# Design review: a minibinder for a DUF1878 protein

The target is a DUF1878 domain-containing protein from Anaerobacillus.

Target sequence: METNEEKILKLEFYQELLLSVTNTAYPFYSLIINNKLSKKEVEEIFYLCKHLNNEYEKQKEEGFVTFFPLLTHFVGMLNYKLDPFQTLGALHDQGIYRDLTNELIKASKQT

Starting binder: DDDDEEEEEIKKKLKEMKNILRSIIIVRKQYKAAQEKGDGKNEEKVERLKKMMRELLEMMEKLEEELRQ

Predicted complex (target, then binder):
Amino acid sequence: METNEEKILKLEFYQELLLSVTNTAYPFYSLIINNKLSKKEVEEIFYLCKHLNNEYEKQKEEGFVTFFPLLTHFVGMLNYKLDPFQTLGALHDQGIYRDLTNELIKASKQT
Amino acid sequence: DDDDEEEEEIKKKLKEMKNILRSIIIVRKQYKAAQEKGDGKNEEKVERLKKMMRELLEMMEKLEEELRQ
């Protein structure tokens, strides 16, 4: 009978194998796994991104061309376990809120 | 001359926005350190850092409003 510790070690090995397969195609999911975020923590990150995207679309409709305050909100509110700038790149490369994340990456290079 | 004065005011606000972002990054680093070491030991420090972050974000929001109007 497999012990709980043996089950945990096997799951950790499976996680390593899955990460090696997914790192290029799913960089944001790789960050989640590597930093051991819970489902609730990930839901909060998507809520933050959705909120910022709604603001981005409103500001774009109003004619804004720069979005530095949205970047500061993202950096200030992002879960502390993730690096904000690495996460922006990962979200963008995975296609999650791609227009928003592209604009925030542009804003970060203007600092 | 009016254009020059307005441009200089915009530059001052952009510089202030960059300083606020720098402050946010510092507070975020302190918050991460407090969370990683604190099993609830530094609850007051964690709450103060959350308040500081909120204030910095509010300052940024006010600056954005001033640039629009």

All structures and binding effects described here are computed predictions, not measurements.

## 1. K18S

The K18S candidate's predicted binding parallels that of the starting design, which remains the baseline. On the binder's first helix, Lys18 hydrogen-bonds to the backbone of target Gln110 and rests against Thr111. Serine only grazes target Phe68 and Thr111, so the lysine's contacts appear dispensable.

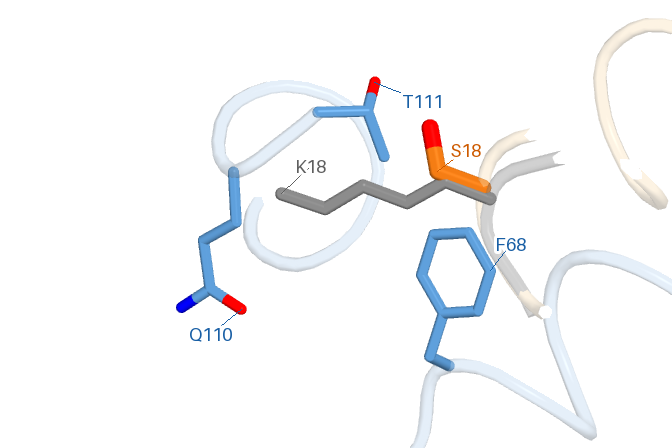
K18S near target Phe68, Gln110 and Thr111, with the old side chain gray, the new one orange and target residues blue. Only one of the repeated predictions is pictured each time, with dashes for its possible hydrogen bonds; some don't hold up in repeat predictions, and the text doesn't count them.

## 2. M17L

Scored against the baseline, M17L is judged equivalent in predicted binding and is not kept. Leucine preserves methionine's contact with target Phe68 and adds Pro69. Elsewhere, contacts shift: binder Met60 trades those same target residues for His73, suggesting that packing is redistributed without net benefit.

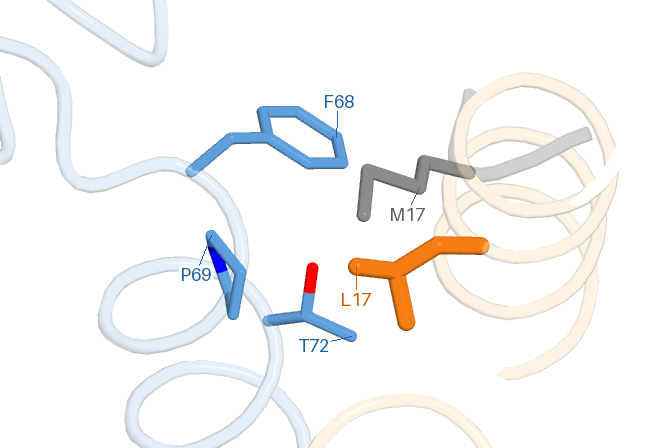
M17L beside target Phe68, Pro69 and Thr72.

## 3. L21V + E61Y

For L21V + E61Y, predicted binding is higher, and this becomes the baseline. On the first helix, the smaller Val21 keeps target Phe68 but exchanges Thr72 and Val75 for Leu71 and Thr111. On the second, Glu61 has no stable contact, whereas Tyr61 lies against target Pro69 and His73 and hydrogen-bonds to the histidine. Binder Arg22 also gains a hydrogen bond to target Thr111's backbone. Either substitution, or both, could supply the gain.

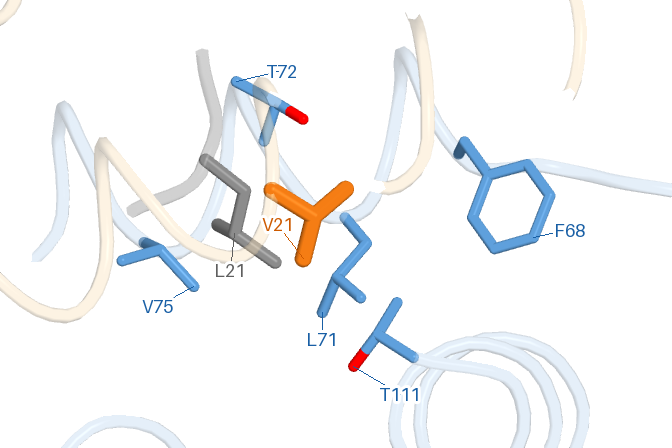
L21V among target Phe68, Leu71, Thr72, Val75 and Thr111.

## 4. L57F

The L57F candidate is predicted to underperform the baseline by a wide margin and is dropped. Leu57, on the binder's second helix, sits against target Thr72, His73 and Met77. Phenylalanine yields no reliable model of the complex, perhaps because its rigid ring is too large here.

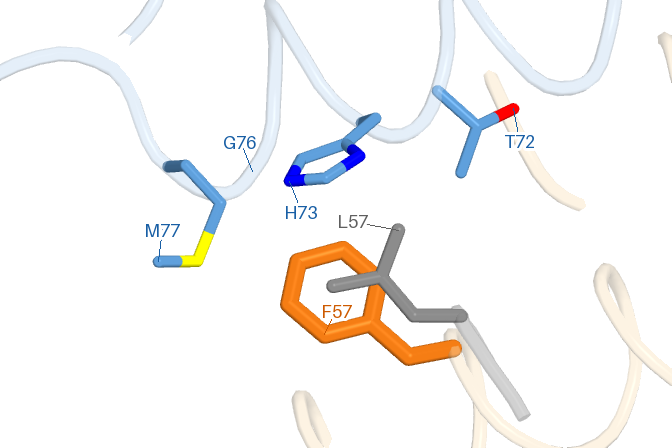
L57F near target Thr72, His73, Gly76 and Met77.

## 5. E64Q

Compared with the baseline, E64Q is judged better in predicted binding and is carried forward. Glutamine, on the second helix, retains glutamate's hydrogen bond to target Gln59 and its contact with Pro69, while adding target Phe64. A neutral amide plausibly tolerates these nonpolar neighbors better than a charged carboxylate does.

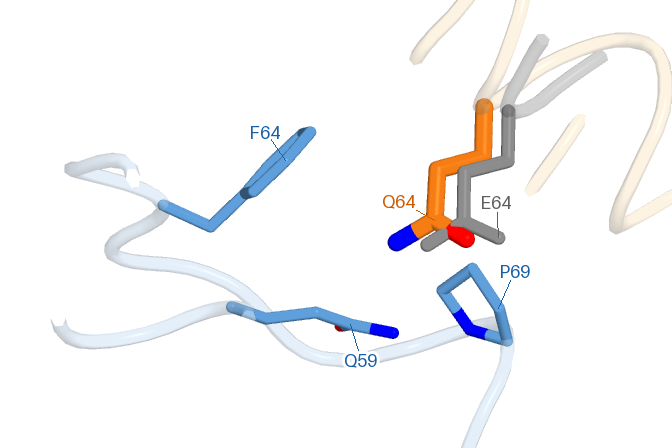
E64Q with target Gln59, Phe64 and Pro69.

## 6. R22M + R28K

For R22M + R28K, predicted binding is much lower, so the baseline stands. Met22 touches target Thr111 but loses arginine's hydrogen bond. Binder Arg28, also on the first helix, bonds to the backbone of target Val75, Leu78, Asn79 and Leu82. Lysine bonds to Val75, Gly76 and Leu78 instead, and stops packing against Leu78 and Pro84. Its compact amine probably cannot replace arginine's broad guanidinium group, though either substitution may contribute.

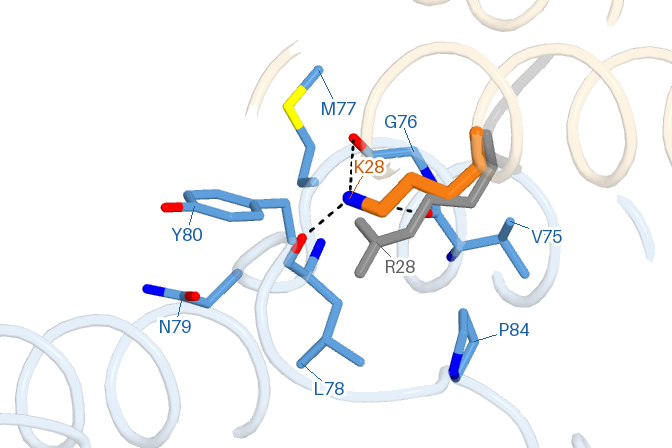
R28K near target Val75, Gly76, Leu78, Asn79 and Pro84.

## 7. R28F + M60A

The R28F + M60A candidate falls far short of the baseline in predicted binding and is discarded. No dependable pose emerges. Phenylalanine cannot donate Arg28's hydrogen bonds, while alanine removes most of the second-helix side chain that covers target Phe68, Pro69 and Thr72. This pairing cannot separate their effects.

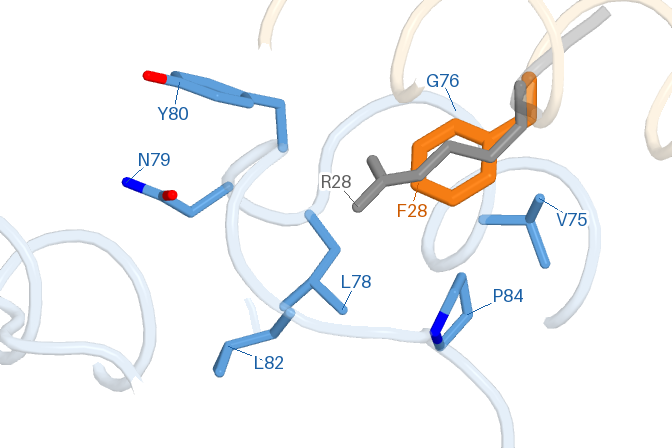
R28F laid onto the baseline pose, near target Val75, Leu78, Asn79 and Leu82.

## 8. R28F + L57I

Against the baseline, R28F + L57I is judged far worse in predicted binding and is set aside. Binder Arg28's hydrogen-bonding group is again removed, and the leucine against target Thr72 and His73 changes shape. The binder's placement is too uncertain to reveal new contacts.

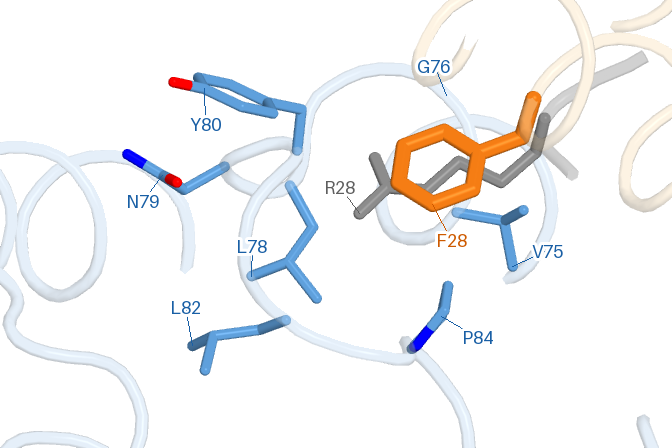
R28F near target Val75, Leu78, Asn79 and Pro84.

## 9. M17I

For M17I, predicted binding is sharply lower, and the substitution is not kept. Binder Met17 leans on target Phe68; with isoleucine, no convincing complex is modelled. Since leucine was tolerated on an earlier baseline, branching next to the backbone is a likelier problem than size.

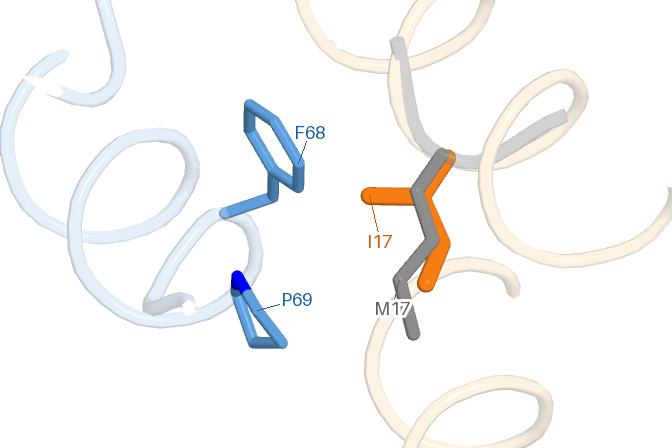
M17I laid onto the baseline pose, beside target Phe68 and Pro69.

## 10. M53A + Q64M

The M53A + Q64M candidate is expected to underperform the baseline badly and is dropped. Its docking is unresolved. On the second helix, alanine shortens the side chain reaching target Gly76, and methionine forfeits glutamine's hydrogen bond to target Gln59. Either loss could matter.

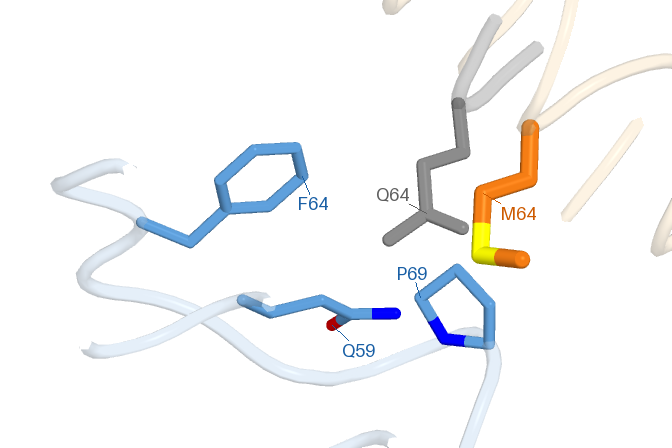
Q64M near target Gln59, Phe64 and Pro69.

## 11. I24Y + Y61P

Scored against the baseline, I24Y + Y61P is judged far worse in predicted binding and goes no further. No trustworthy pose results. Tyrosine may crowd the spot where binder Ile24 meets target Thr72, Val75 and Gly76. Proline removes Tyr61's bond to target His73 and may also distort the binder's second helix.

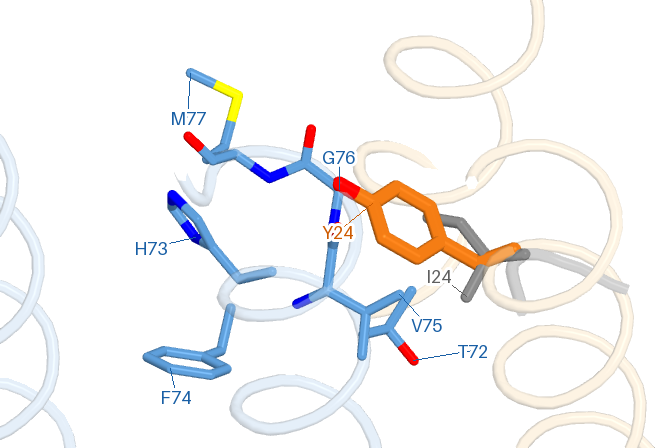
I24Y laid onto the baseline pose, near target Thr72, Val75 and Gly76.

## 12. Y61H

For Y61H, predicted binding is steady, and the baseline keeps tyrosine. Histidine makes no lasting contact, giving up target Pro69 and His73, while binder Met17 picks up Pro69 and binder Leu57 reaches target Met77. Tyr61's contacts thus seem replaceable, which cautions against crediting them for the gain in candidate 3.

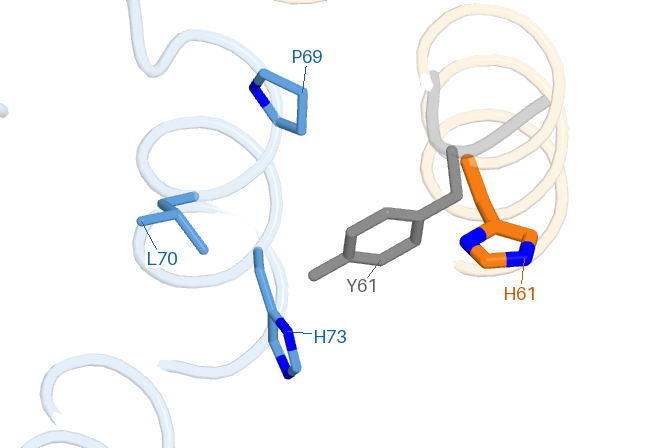
Y61H beside target Pro69, Leu70 and His73.

## 13. M60Q

The M60Q candidate's modelled binding parallels the baseline's, and methionine stays. Glutamine, of similar length, keeps the packing against target Phe68, Pro69 and Thr72 and adds a hydrogen bond to Thr72. That bond may merely offset the cost of taking a polar group out of water.

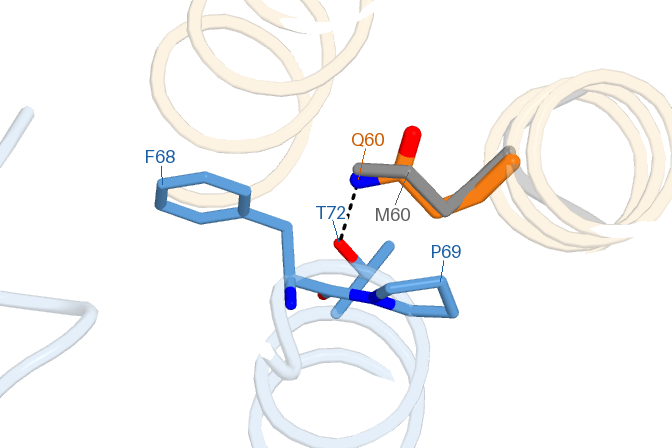
M60Q with target Phe68, Pro69 and Thr72.

## 14. L14F + R28M

Compared with the baseline, L14F + R28M is judged far worse in predicted binding and is discarded. The model gives no clear binding arrangement. Binder Leu14 only brushes target Thr66, so losing Arg28's backbone hydrogen bonds is the more obvious suspect, although the added bulk of Phe14 is not tested alone.

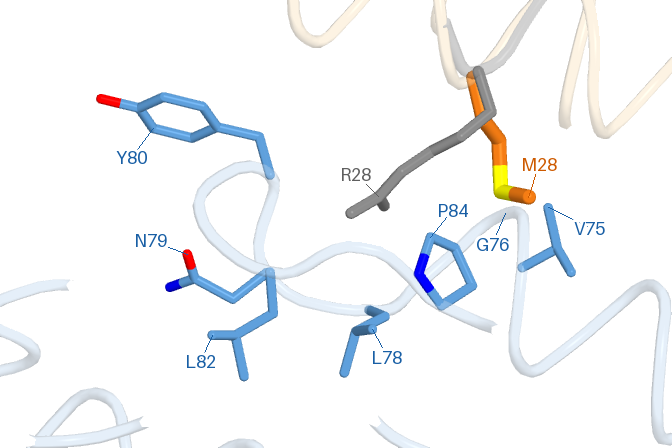
R28M laid onto the baseline pose, near target Val75, Leu78, Asn79 and Leu82.

## 15. R28W + L57I

For R28W + L57I, predicted binding is steady, leaving the baseline unchanged. Tryptophan loses arginine's hydrogen bonds but packs against target Val75, Asp83 and Pro84. Ile57 keeps target Thr72 and His73 and adds Gly76 and Met77, and binder Tyr61 packs more broadly. Extra packing may compensate for the missing bonds. Candidate 8 also carries Ile57, so tryptophan is predicted to suit this setting much better than phenylalanine.

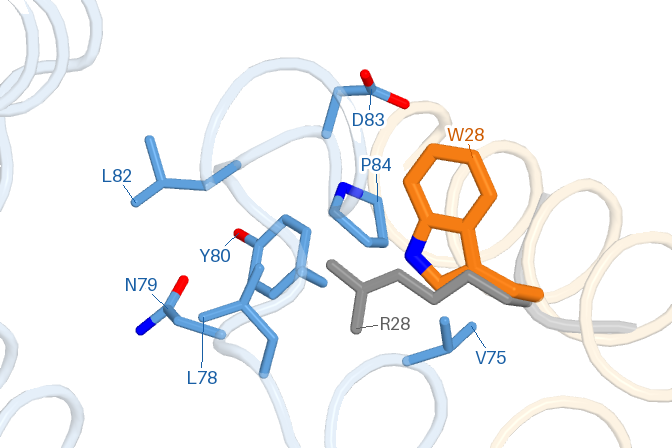
R28W near target Val75, Asp83 and Pro84.

## 16. R28F

The R28F candidate is predicted to underperform the baseline severely and is not kept. It has no credible pose, so this substitution alone could account for candidates 7 and 8. Phenylalanine presumably offers neither arginine's bonds to the target backbone nor enough of tryptophan's packing surface.

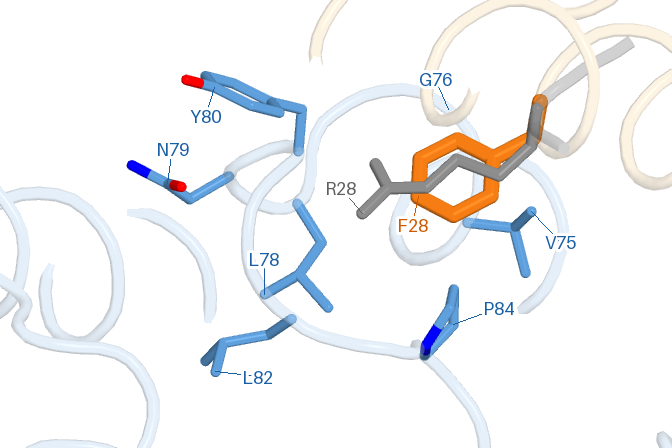
R28F laid onto the baseline pose, near target Val75, Leu78, Leu82 and Pro84.

## 17. K18A + I25V

Against the baseline, K18A + I25V is judged equivalent in predicted binding and is not adopted. Ala18 loses target Phe68 but still meets Thr111, and Val25 retains isoleucine's contact with target Phe85. These first-helix positions appear to tolerate trimming.

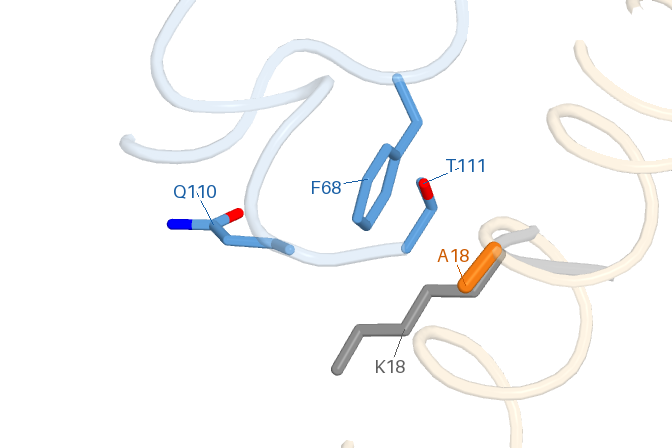
K18A near target Phe68, Gln110 and Thr111.

## 18. Q35N

For Q35N, predicted binding is steady, and glutamine is retained. The shorter amide, on the first helix, still rests on target Tyr80. Binder Lys32 loses its hydrogen bond to that residue's backbone, at no apparent cost.

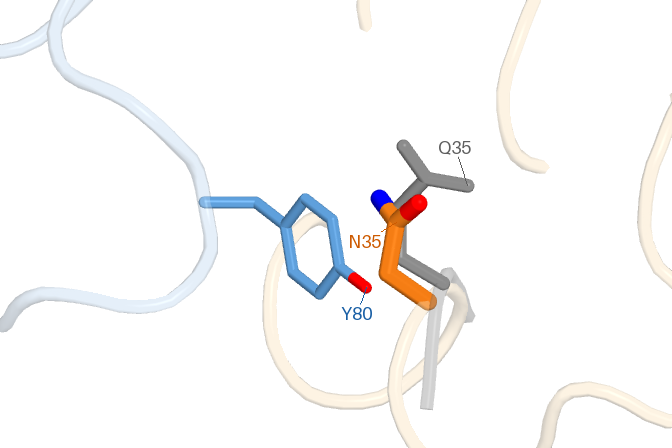
Q35N beside target Tyr80.

## The final design and what the target favors

The best design is candidate 5, carrying L21V + E61Y + E64Q, and its predicted binding is far better than the starting design's.

Final binder: DDDDEEEEEIKKKLKEMKNIVRSIIIVRKQYKAAQEKGDGKNEEKVERLKKMMRELLEMMYKLQEELRQ

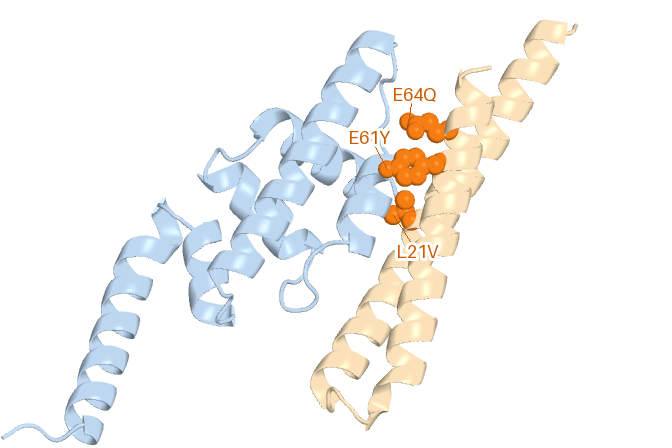
The final complex, with the target pale blue, the binder pale orange and side chains that differ from the start as orange spheres.

The predictions favor close, mostly nonpolar packing along the target helix bearing Phe68, Pro69, Thr72 and Val75. Binder Met17, Val21, Ile24, Leu57 and Met60 supply it. Leucine appears acceptable at 17 and glutamine at 60, as does isoleucine at 57 alongside Trp28.

At binder position 28, the predictions favor arginine bonding to the target backbone at Val75, Leu78, Asn79 and Leu82; tryptophan, tested only with Ile57, is the sole replacement that keeps pace. At 64, they prefer glutamine to glutamate beside target Gln59 and Phe64. Binder position 61 accepts tyrosine or histidine, and positions 18, 25 and 35 accept shorter side chains.

The clearest substitutions to avoid are M17I, R28F and L57F, each predicted to be very damaging alone. Lysine or methionine at 28, methionine at 22 or 64, alanine at 53 or 60, Phe14, Tyr24 and Pro61 occur only in poorly performing pairs, so their individual costs remain uncertain.